# Binder substitutions against microsomal glutathione S-transferase 3

The target is microsomal glutathione S-transferase 3, and the binder is a 92-residue miniprotein.

Target sequence: MDVTIPSEYGYVLLVALAGTFVNQWHSLLTSSKRKKAQVPYPICYATDGEITPGTDKYVFNCAQRAHANYVESMPQFYVSMMISGLTHPQIAAGLGATYLVGRIVYAIGYVDPGKVSGKGRLQGSPFIYAAQIGLWGYAGHAVWRMIMG

Starting binder sequence: DEIIKEIKDEKKLEEAKILLEYAEDIAESVEFDIAKGDKQDGYFLLGNGMSSIITRLEELLTIEDPEARKEIEKAIKNLKKLKKELIEKLEK

Backbone model:
């Protein structure tokens, strides 16, 4: 079976573009927390001084970890979304947008000193995991249809 | 004098209680990481979070009240055991 790129694929591309700006936003968040914590470059994670949960250095480390988590997950997000969009572009874009909102909530929660030890990030996790599972399901279906003809 | 020493001990004990609350939050967060297979954030929280709490608690053993010191020592032992258990769960 042939797969034609639907005209609505532009919504998938918009979400994909937004995801690159979400990545830049993570960099800015980390830079902000680095400045407040007075952690000099090239230190990636503060290891000395007051680094217990709630301290500025711990919050900087959390921002760095949240950004790394986003980057580590980008391949499965982008590949599954771009495939899912081949057959279901509006659903793929909706799931992708949900994923990106979840990533923003996750990072904000990770750096919230009132939600100690990164527990606040768990407000974003359901959005991230539900969207990713949905994207894998639709991508798997799209791949199956293409293989089987 | 003795009043100042008592105030310093009370501040150390209050900090230890806050750190133990943070350690409980870390353990709950790591349980979610175990359930989701998110090993990297689990290791981060145990290394940056729980280990830093353990180190700070060890610094608080300068507390002069022997009963409070014994309680902090017990807490340190329990946290080290919990950290080891959580690492083992993440490895599975």

All structures and binding effects described here are computed predictions; none has been measured in a laboratory.

## The start of helix 2, near target R65 and E72

Step 1 makes the substitution Q40G in the starting design, the first reference. Q40 sits at the start of the binder's helix 2, where it only grazes R65 and E72 of the target. Its neighbor D41 bonds to R65 but also lies close to E72, which carries the same negative charge.

Predicted affinity for the target after Q40G is improved, and the variant becomes the reference. G40 still makes light contact with R65. The larger changes are nearby: D41 is no longer close to E72 and gains a salt bridge with target R121, while binder K36 gains a hydrogen bond to S125 and S29 packs against K119. A likely reason is that losing the bulky side chain at position 40 lets D41 settle among positive rather than negative charges.

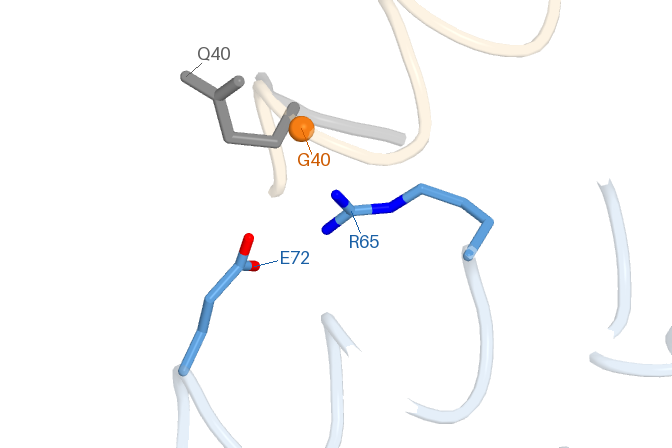
Close-up of Q40G with target residues R65 and E72; the old side chain is gray, the new one orange and the target blue. The close-ups each come from a single predicted structure, whose polar contacts are dashed; the text follows the consensus of the predictions, so the two can differ.

## Helix 1 along target S117 to L122

Step 2 combines S29Q with L60I. S29, in helix 1 of the binder, packs against target K119 and L122 and hydrogen-bonds to R121. L60, in helix 2, has no steady contact with the target.

Applied to the reference, S29Q + L60I is predicted to disfavor binding, so the reference stays. Q29 keeps the hydrogen bond to R121 and reaches G118 and K119, but binder E28 loses its salt bridge with K119, and K36 now sits near R121, a like charge. These shifts may outweigh the extra reach of Q29. The pair leaves open which substitution is responsible.

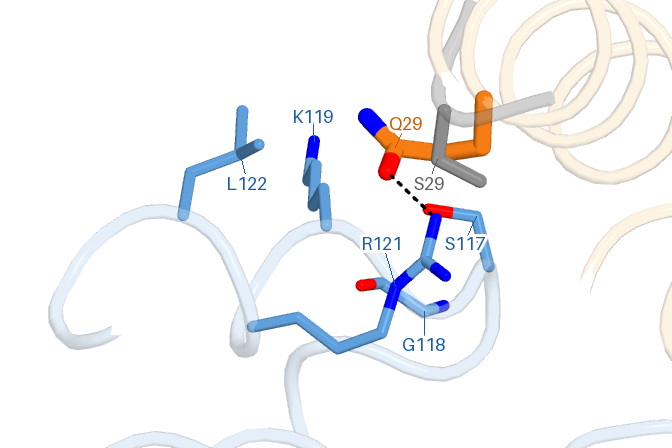
Close-up of S29Q, from the variant that also carries L60I, with target residues S117, G118, K119, R121 and L122.

Step 3 returns to S29Q, now joined by L13I and I18T. L13 and I18 are helix 1 residues without steady target contact, and S29 has the same contacts as before.

Benchmarked against the reference, the L13I + I18T + S29Q variant is predicted to rank higher for binding, and it becomes the new reference. Q29 now hydrogen-bonds to R121 and to both the side chain and the backbone of S117, while packing on G118 and K119. I13 and T18 still touch nothing on the target. The longer polar side chain at position 29 plausibly suits this polar loop, though the result belongs to all three substitutions together, and step 2 shows that S29Q does not guarantee a gain in every combination.

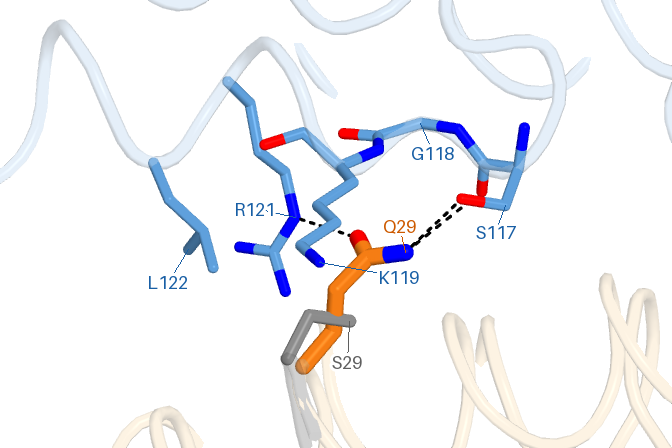
Close-up of S29Q, from the variant that also carries L13I and I18T, with target residues S117, G118, K119, R121 and L122.

## Both helices around target K119, Y129 and R65

Step 4 applies D25R + F32L + D41N. In helix 1, D25 packs on S117 and forms a salt bridge with K119, while F32 packs on L122, S125 and Y129. In helix 2, D41 bridges R65 and R121 and hydrogen-bonds to N69, Y106 and Y110.

Predicted affinity for the target after D25R + F32L + D41N is greatly reduced, and the reference is kept. The binder is modelled in a different pose: R25 and L32 have no steady target contact, and N41 only brushes R65. Two of the substitutions remove negative charge facing a positive surface, and D25R puts a positive charge near K119, so lost charge pairing is a likely contributor. The three effects cannot be separated.

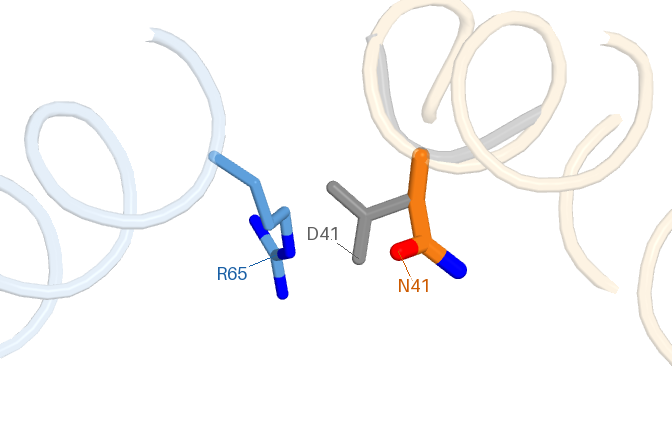
Close-up of D41N, with the old binder laid onto the new pose, and target residue R65.

## Helix 2 along target I51 to R65

Step 5 is G49D alone. G49 lies in helix 2, in slight contact with target P53 and Y58.

Applied to the reference, G49D is predicted to disfavor binding strongly, and it is not carried forward. The prediction no longer settles on a reliable arrangement, so there are no new contacts to interpret. The likely problem is a larger, charged side chain where the binder previously had almost no bulk.

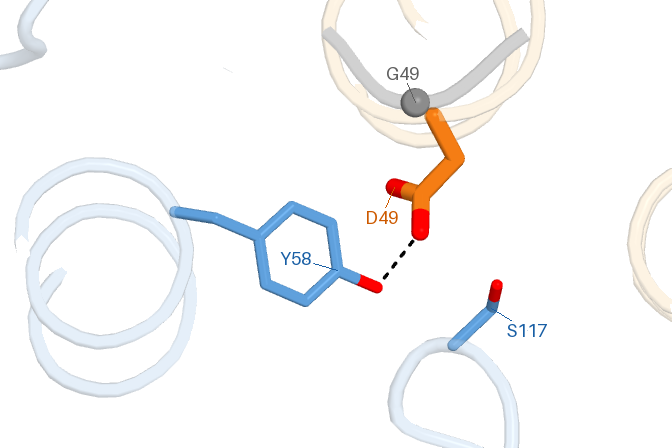
Close-up of G49D with target residues Y58 and S117.

Step 6 joins Q29W, F44Y and S52W. Q29 holds S117 and R121 through hydrogen bonds and packs on G118 and K119. F44, in helix 2, packs among target Y45, N61, C62, R65 and Y110. S52, further along that helix, packs on I51 and T52 and hydrogen-bonds to the backbone of I51.

Benchmarked against the reference, the Q29W + F44Y + S52W variant is predicted to rank far lower for binding, and the reference stands. Again no dependable pose emerges. Two small or medium polar side chains become large aromatic ones, so crowding and lost hydrogen bonds are plausible causes, but the share of each substitution is unknown.

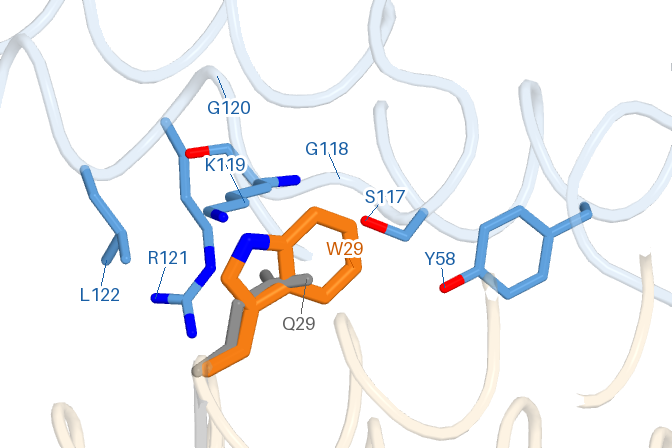
Close-up of Q29W, laid onto the earlier design's pose, with target residues Y58, S117, G118, K119, G120, R121 and L122.

## From target R121 and Y129 to the F44 pocket

Step 7 tests D33T + K36Y + F44Y. In helix 1, D33 forms a salt bridge with target R121, and K36 packs on Y129. F44 occupies the pocket described in step 6.

Predicted affinity for the target after D33T + K36Y + F44Y is reduced, so the reference remains. T33 keeps only a hydrogen bond to R121, and Y36 still packs on Y129. Y44 retains all of F44's packing and adds hydrogen bonds to the backbone of N61 and C62. Replacing a charge pair with a neutral contact at position 33 may explain the loss, although the other two substitutions could also contribute.

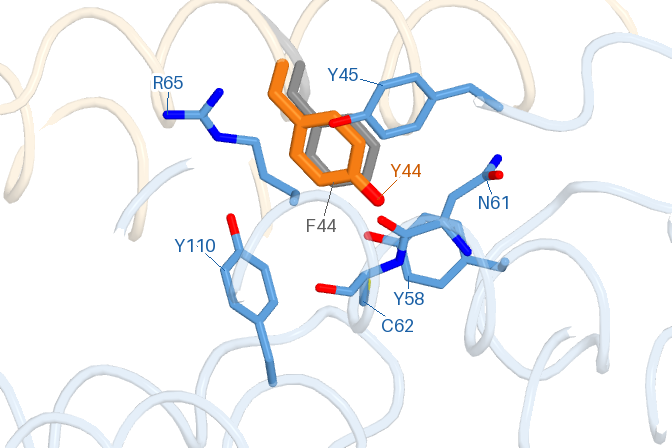
Close-up of F44Y with target residues Y45, Y58, N61, C62, R65 and Y110.

## Acidic residues of helix 1 near target K119

Step 8 combines D25Q, E28D and K36L. D25 and E28 each form a salt bridge with target K119, D25 also packs on S117, and K36 packs on Y129.

Applied to the reference, D25Q + E28D + K36L is predicted to disfavor binding by a wide margin, and it is set aside. Q25 only skims S117, D28 has no steady contact, and L36 still packs on Y129. Both salt bridges with K119 are gone, which is the likeliest reason: Q25 lacks the charge, and D28 has a shorter side chain than E28. Q29 also loses its hydrogen bonds to S117.

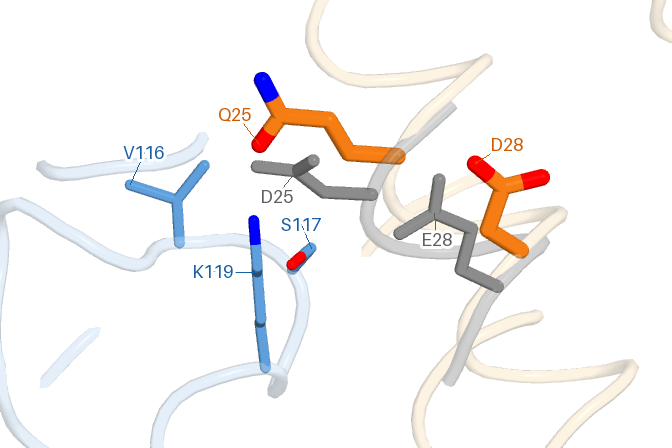
Close-up of D25Q and E28D with target residues V116, S117 and K119.

## Position 29 against the S117 to R121 loop

Step 9 is Q29G, which strips the side chain from position 29. In the reference, Q29 hydrogen-bonds to S117 and R121 and packs on G118 and K119.

Benchmarked against the reference, the Q29G variant is predicted to rank lower for binding, and Q29 is retained. G29 keeps just one hydrogen bond, from its own backbone to R121. Since this is a single substitution, it points to the Q29 side chain as useful in this design, probably through its polar contacts.

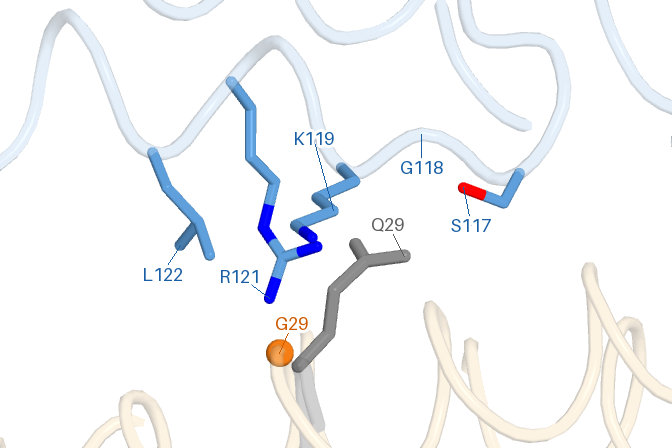
Close-up of Q29G with target residues S117, G118, K119, R121 and L122.

## Position 36 against target Y129

Step 10 pairs K36M with K92Q. K36 packs on target Y129 near the end of helix 1. K92 is the binder's final residue and has no steady target contact.

Predicted affinity for the target after K36M + K92Q is improved, and this variant becomes the reference. M36 packs on Y129 as K36 did, and Q92 still touches nothing. An uncharged, flexible side chain may suit the aromatic face of Y129 better than a lysine, but the contacts barely change and K92Q cannot be excluded as a contributor.

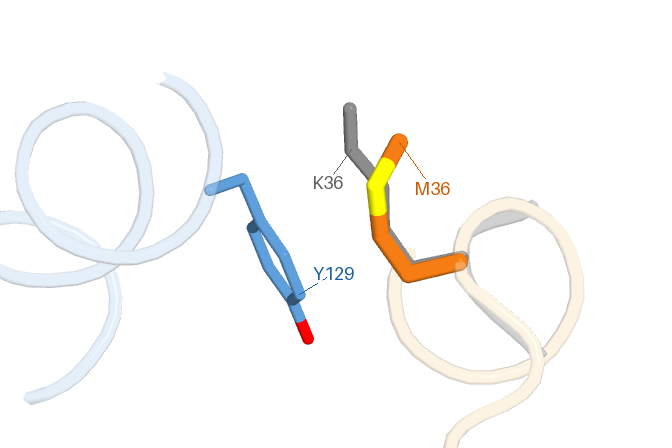
Close-up of K36M with target residue Y129.

## Position 28 and the outer part of helix 2

Step 11 is E28Y. E28 forms a salt bridge with target K119.

Applied to the reference, E28Y is predicted to be binding-neutral, and the reference is left as it is. Y28 gives up the salt bridge but packs on K119 and L122. The broad aromatic contact probably compensates for the lost charge pair.

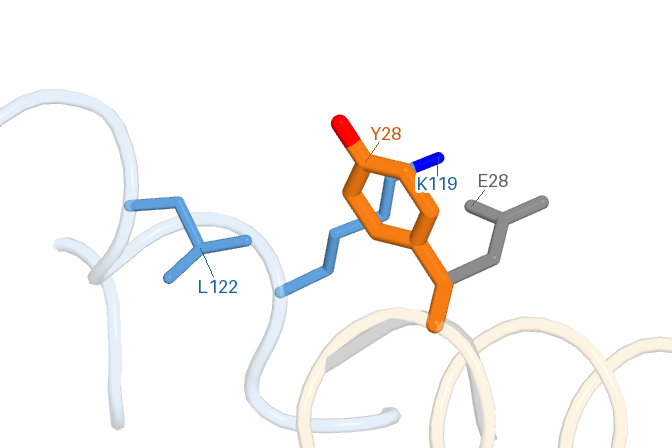
Close-up of E28Y with target residues K119 and L122.

Step 12 is T62V, in helix 2, at a position with no steady target contact.

Benchmarked against the reference, the T62V variant is predicted to rank equally for binding, and T62 is kept. V62 does not touch the target either, which fits a position outside the interface.

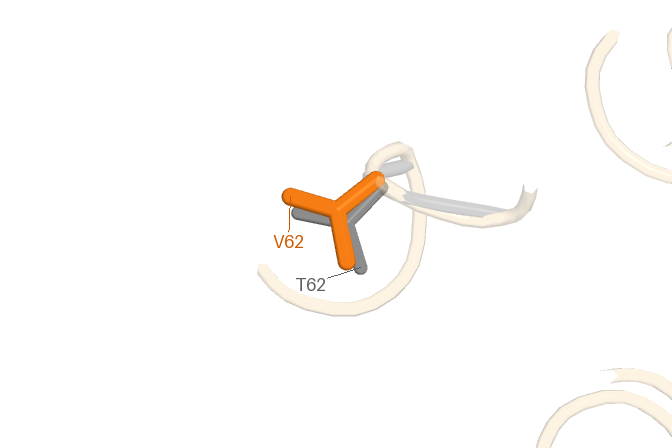
Close-up of T62V, with no target residue near enough to be drawn.

## Positions 29, 33 and 36 together on helix 1

Step 13 is D33M, which removes the partner of target R121 at position 33.

Predicted affinity for the target after D33M is reduced, so D33 stays. M33 makes only faint contact with R121 and L122, and nearby packing by D25 on K119 and F32 on S125 is lost. With no other substitution involved, the missing negative charge opposite R121 is the likely cause.

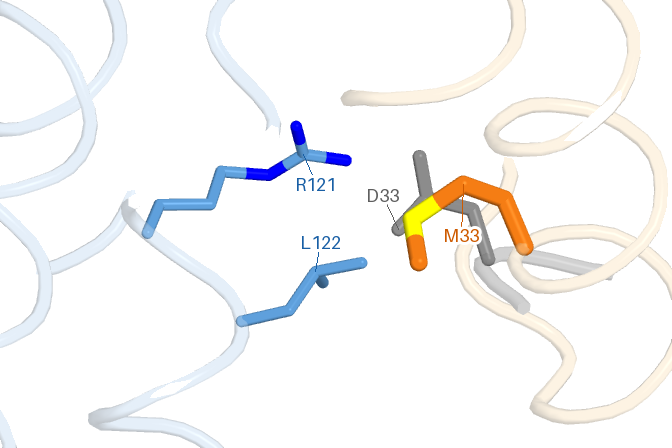
Close-up of D33M with target residues R121 and L122.

Step 14 joins Q29K with D33E. Q29 hydrogen-bonds to S117 and R121 and now packs on K119 and L122, while D33 holds its salt bridge with R121.

Applied to the reference, Q29K + D33E is predicted to disfavor binding strongly, and it is not adopted. No trustworthy pose is available to show new contacts. K29 places a positive charge beside K119 and R121, so repulsion is a reasonable suspect; E33 keeps the negative charge, but its longer side chain may also fit differently.

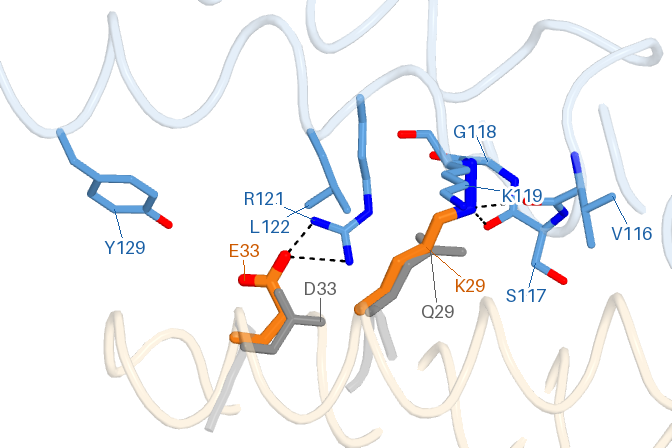
Close-up of Q29K and D33E with target residues V116, S117, G118, K119, R121, L122 and Y129.

Step 15 combines Q29A with M36F. Q29 has the contacts given in step 14, and M36 packs on Y129.

Benchmarked against the reference, the Q29A + M36F variant is predicted to rank far lower for binding, and the reference is unchanged. A29 retains packing on K119 but none of the hydrogen bonds, while F36 still packs on Y129. The lost polar contacts at position 29 are a likely part of the cause; the contacts do not show what F36 contributes.

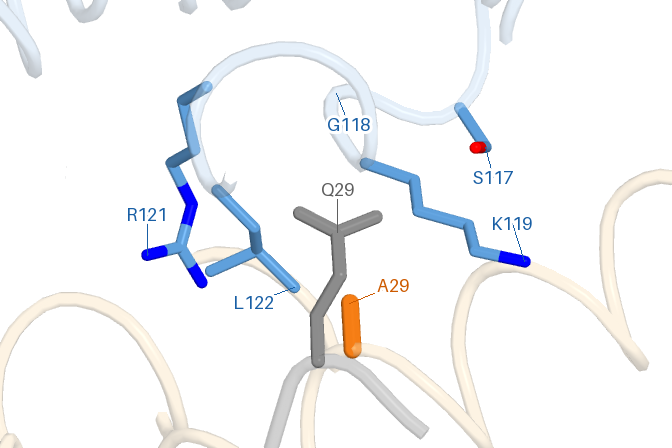
Close-up of Q29A with target residues S117, G118, K119, R121 and L122.

## The resulting design

The best design is the reference set in step 10. It carries Q40G, L13I, I18T, S29Q, K36M and K92Q, and is predicted to bind far better than the starting design.

Final binder sequence: DEIIKEIKDEKKIEEAKTLLEYAEDIAEQVEFDIAMGDKGDGYFLLGNGMSSIITRLEELLTIEDPEARKEIEKAIKNLKKLKKELIEKLEQ

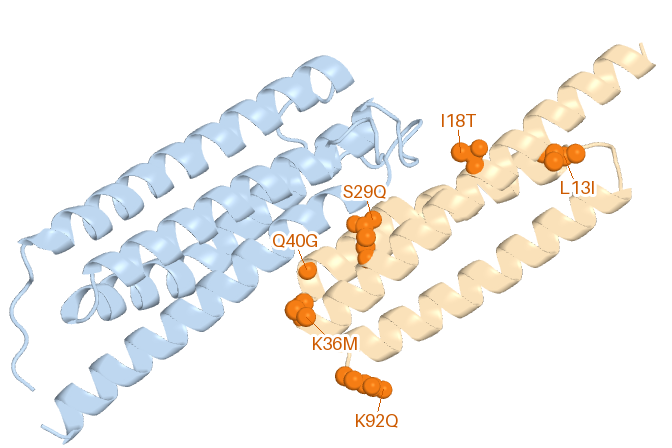
The whole final complex, with the target in pale blue, the binder in pale orange and the side chains that differ from the start as orange spheres.

## What this target wants from a binder

The predictions favor negative charge facing the target's basic residues. D33 opposite R121 has the clearest support, because D33M alone lowers the predicted ranking. D25 near K119 and D41 near R65 and R121 appear to play similar roles, but their replacements were tested only in combinations. E28 is more tolerant: tyrosine serves equally well there, whereas E28D appears only in a losing trio.

Position 29 favors a polar side chain long enough to reach S117 and R121. Glycine is worse on its own, and alanine, lysine and tryptophan all occur in combinations that fare far worse. Position 36 needs to pack on Y129. Methionine is in the best design, but tyrosine, leucine and phenylalanine make that contact too and still appear in losing combinations, so packing alone does not predict success.

In helix 2, F44 fills the pocket around N61, C62 and Y110; tyrosine fits it in one model, but its separate effect is unresolved. G49 is best left small, since aspartate alone is predicted to be very harmful. The main things to avoid are added bulk at G49, loss of the acid at D33, and loss of the polar side chain at Q29. Adding positive charge near K119 and R121 also looks risky, though only combinations have tested it.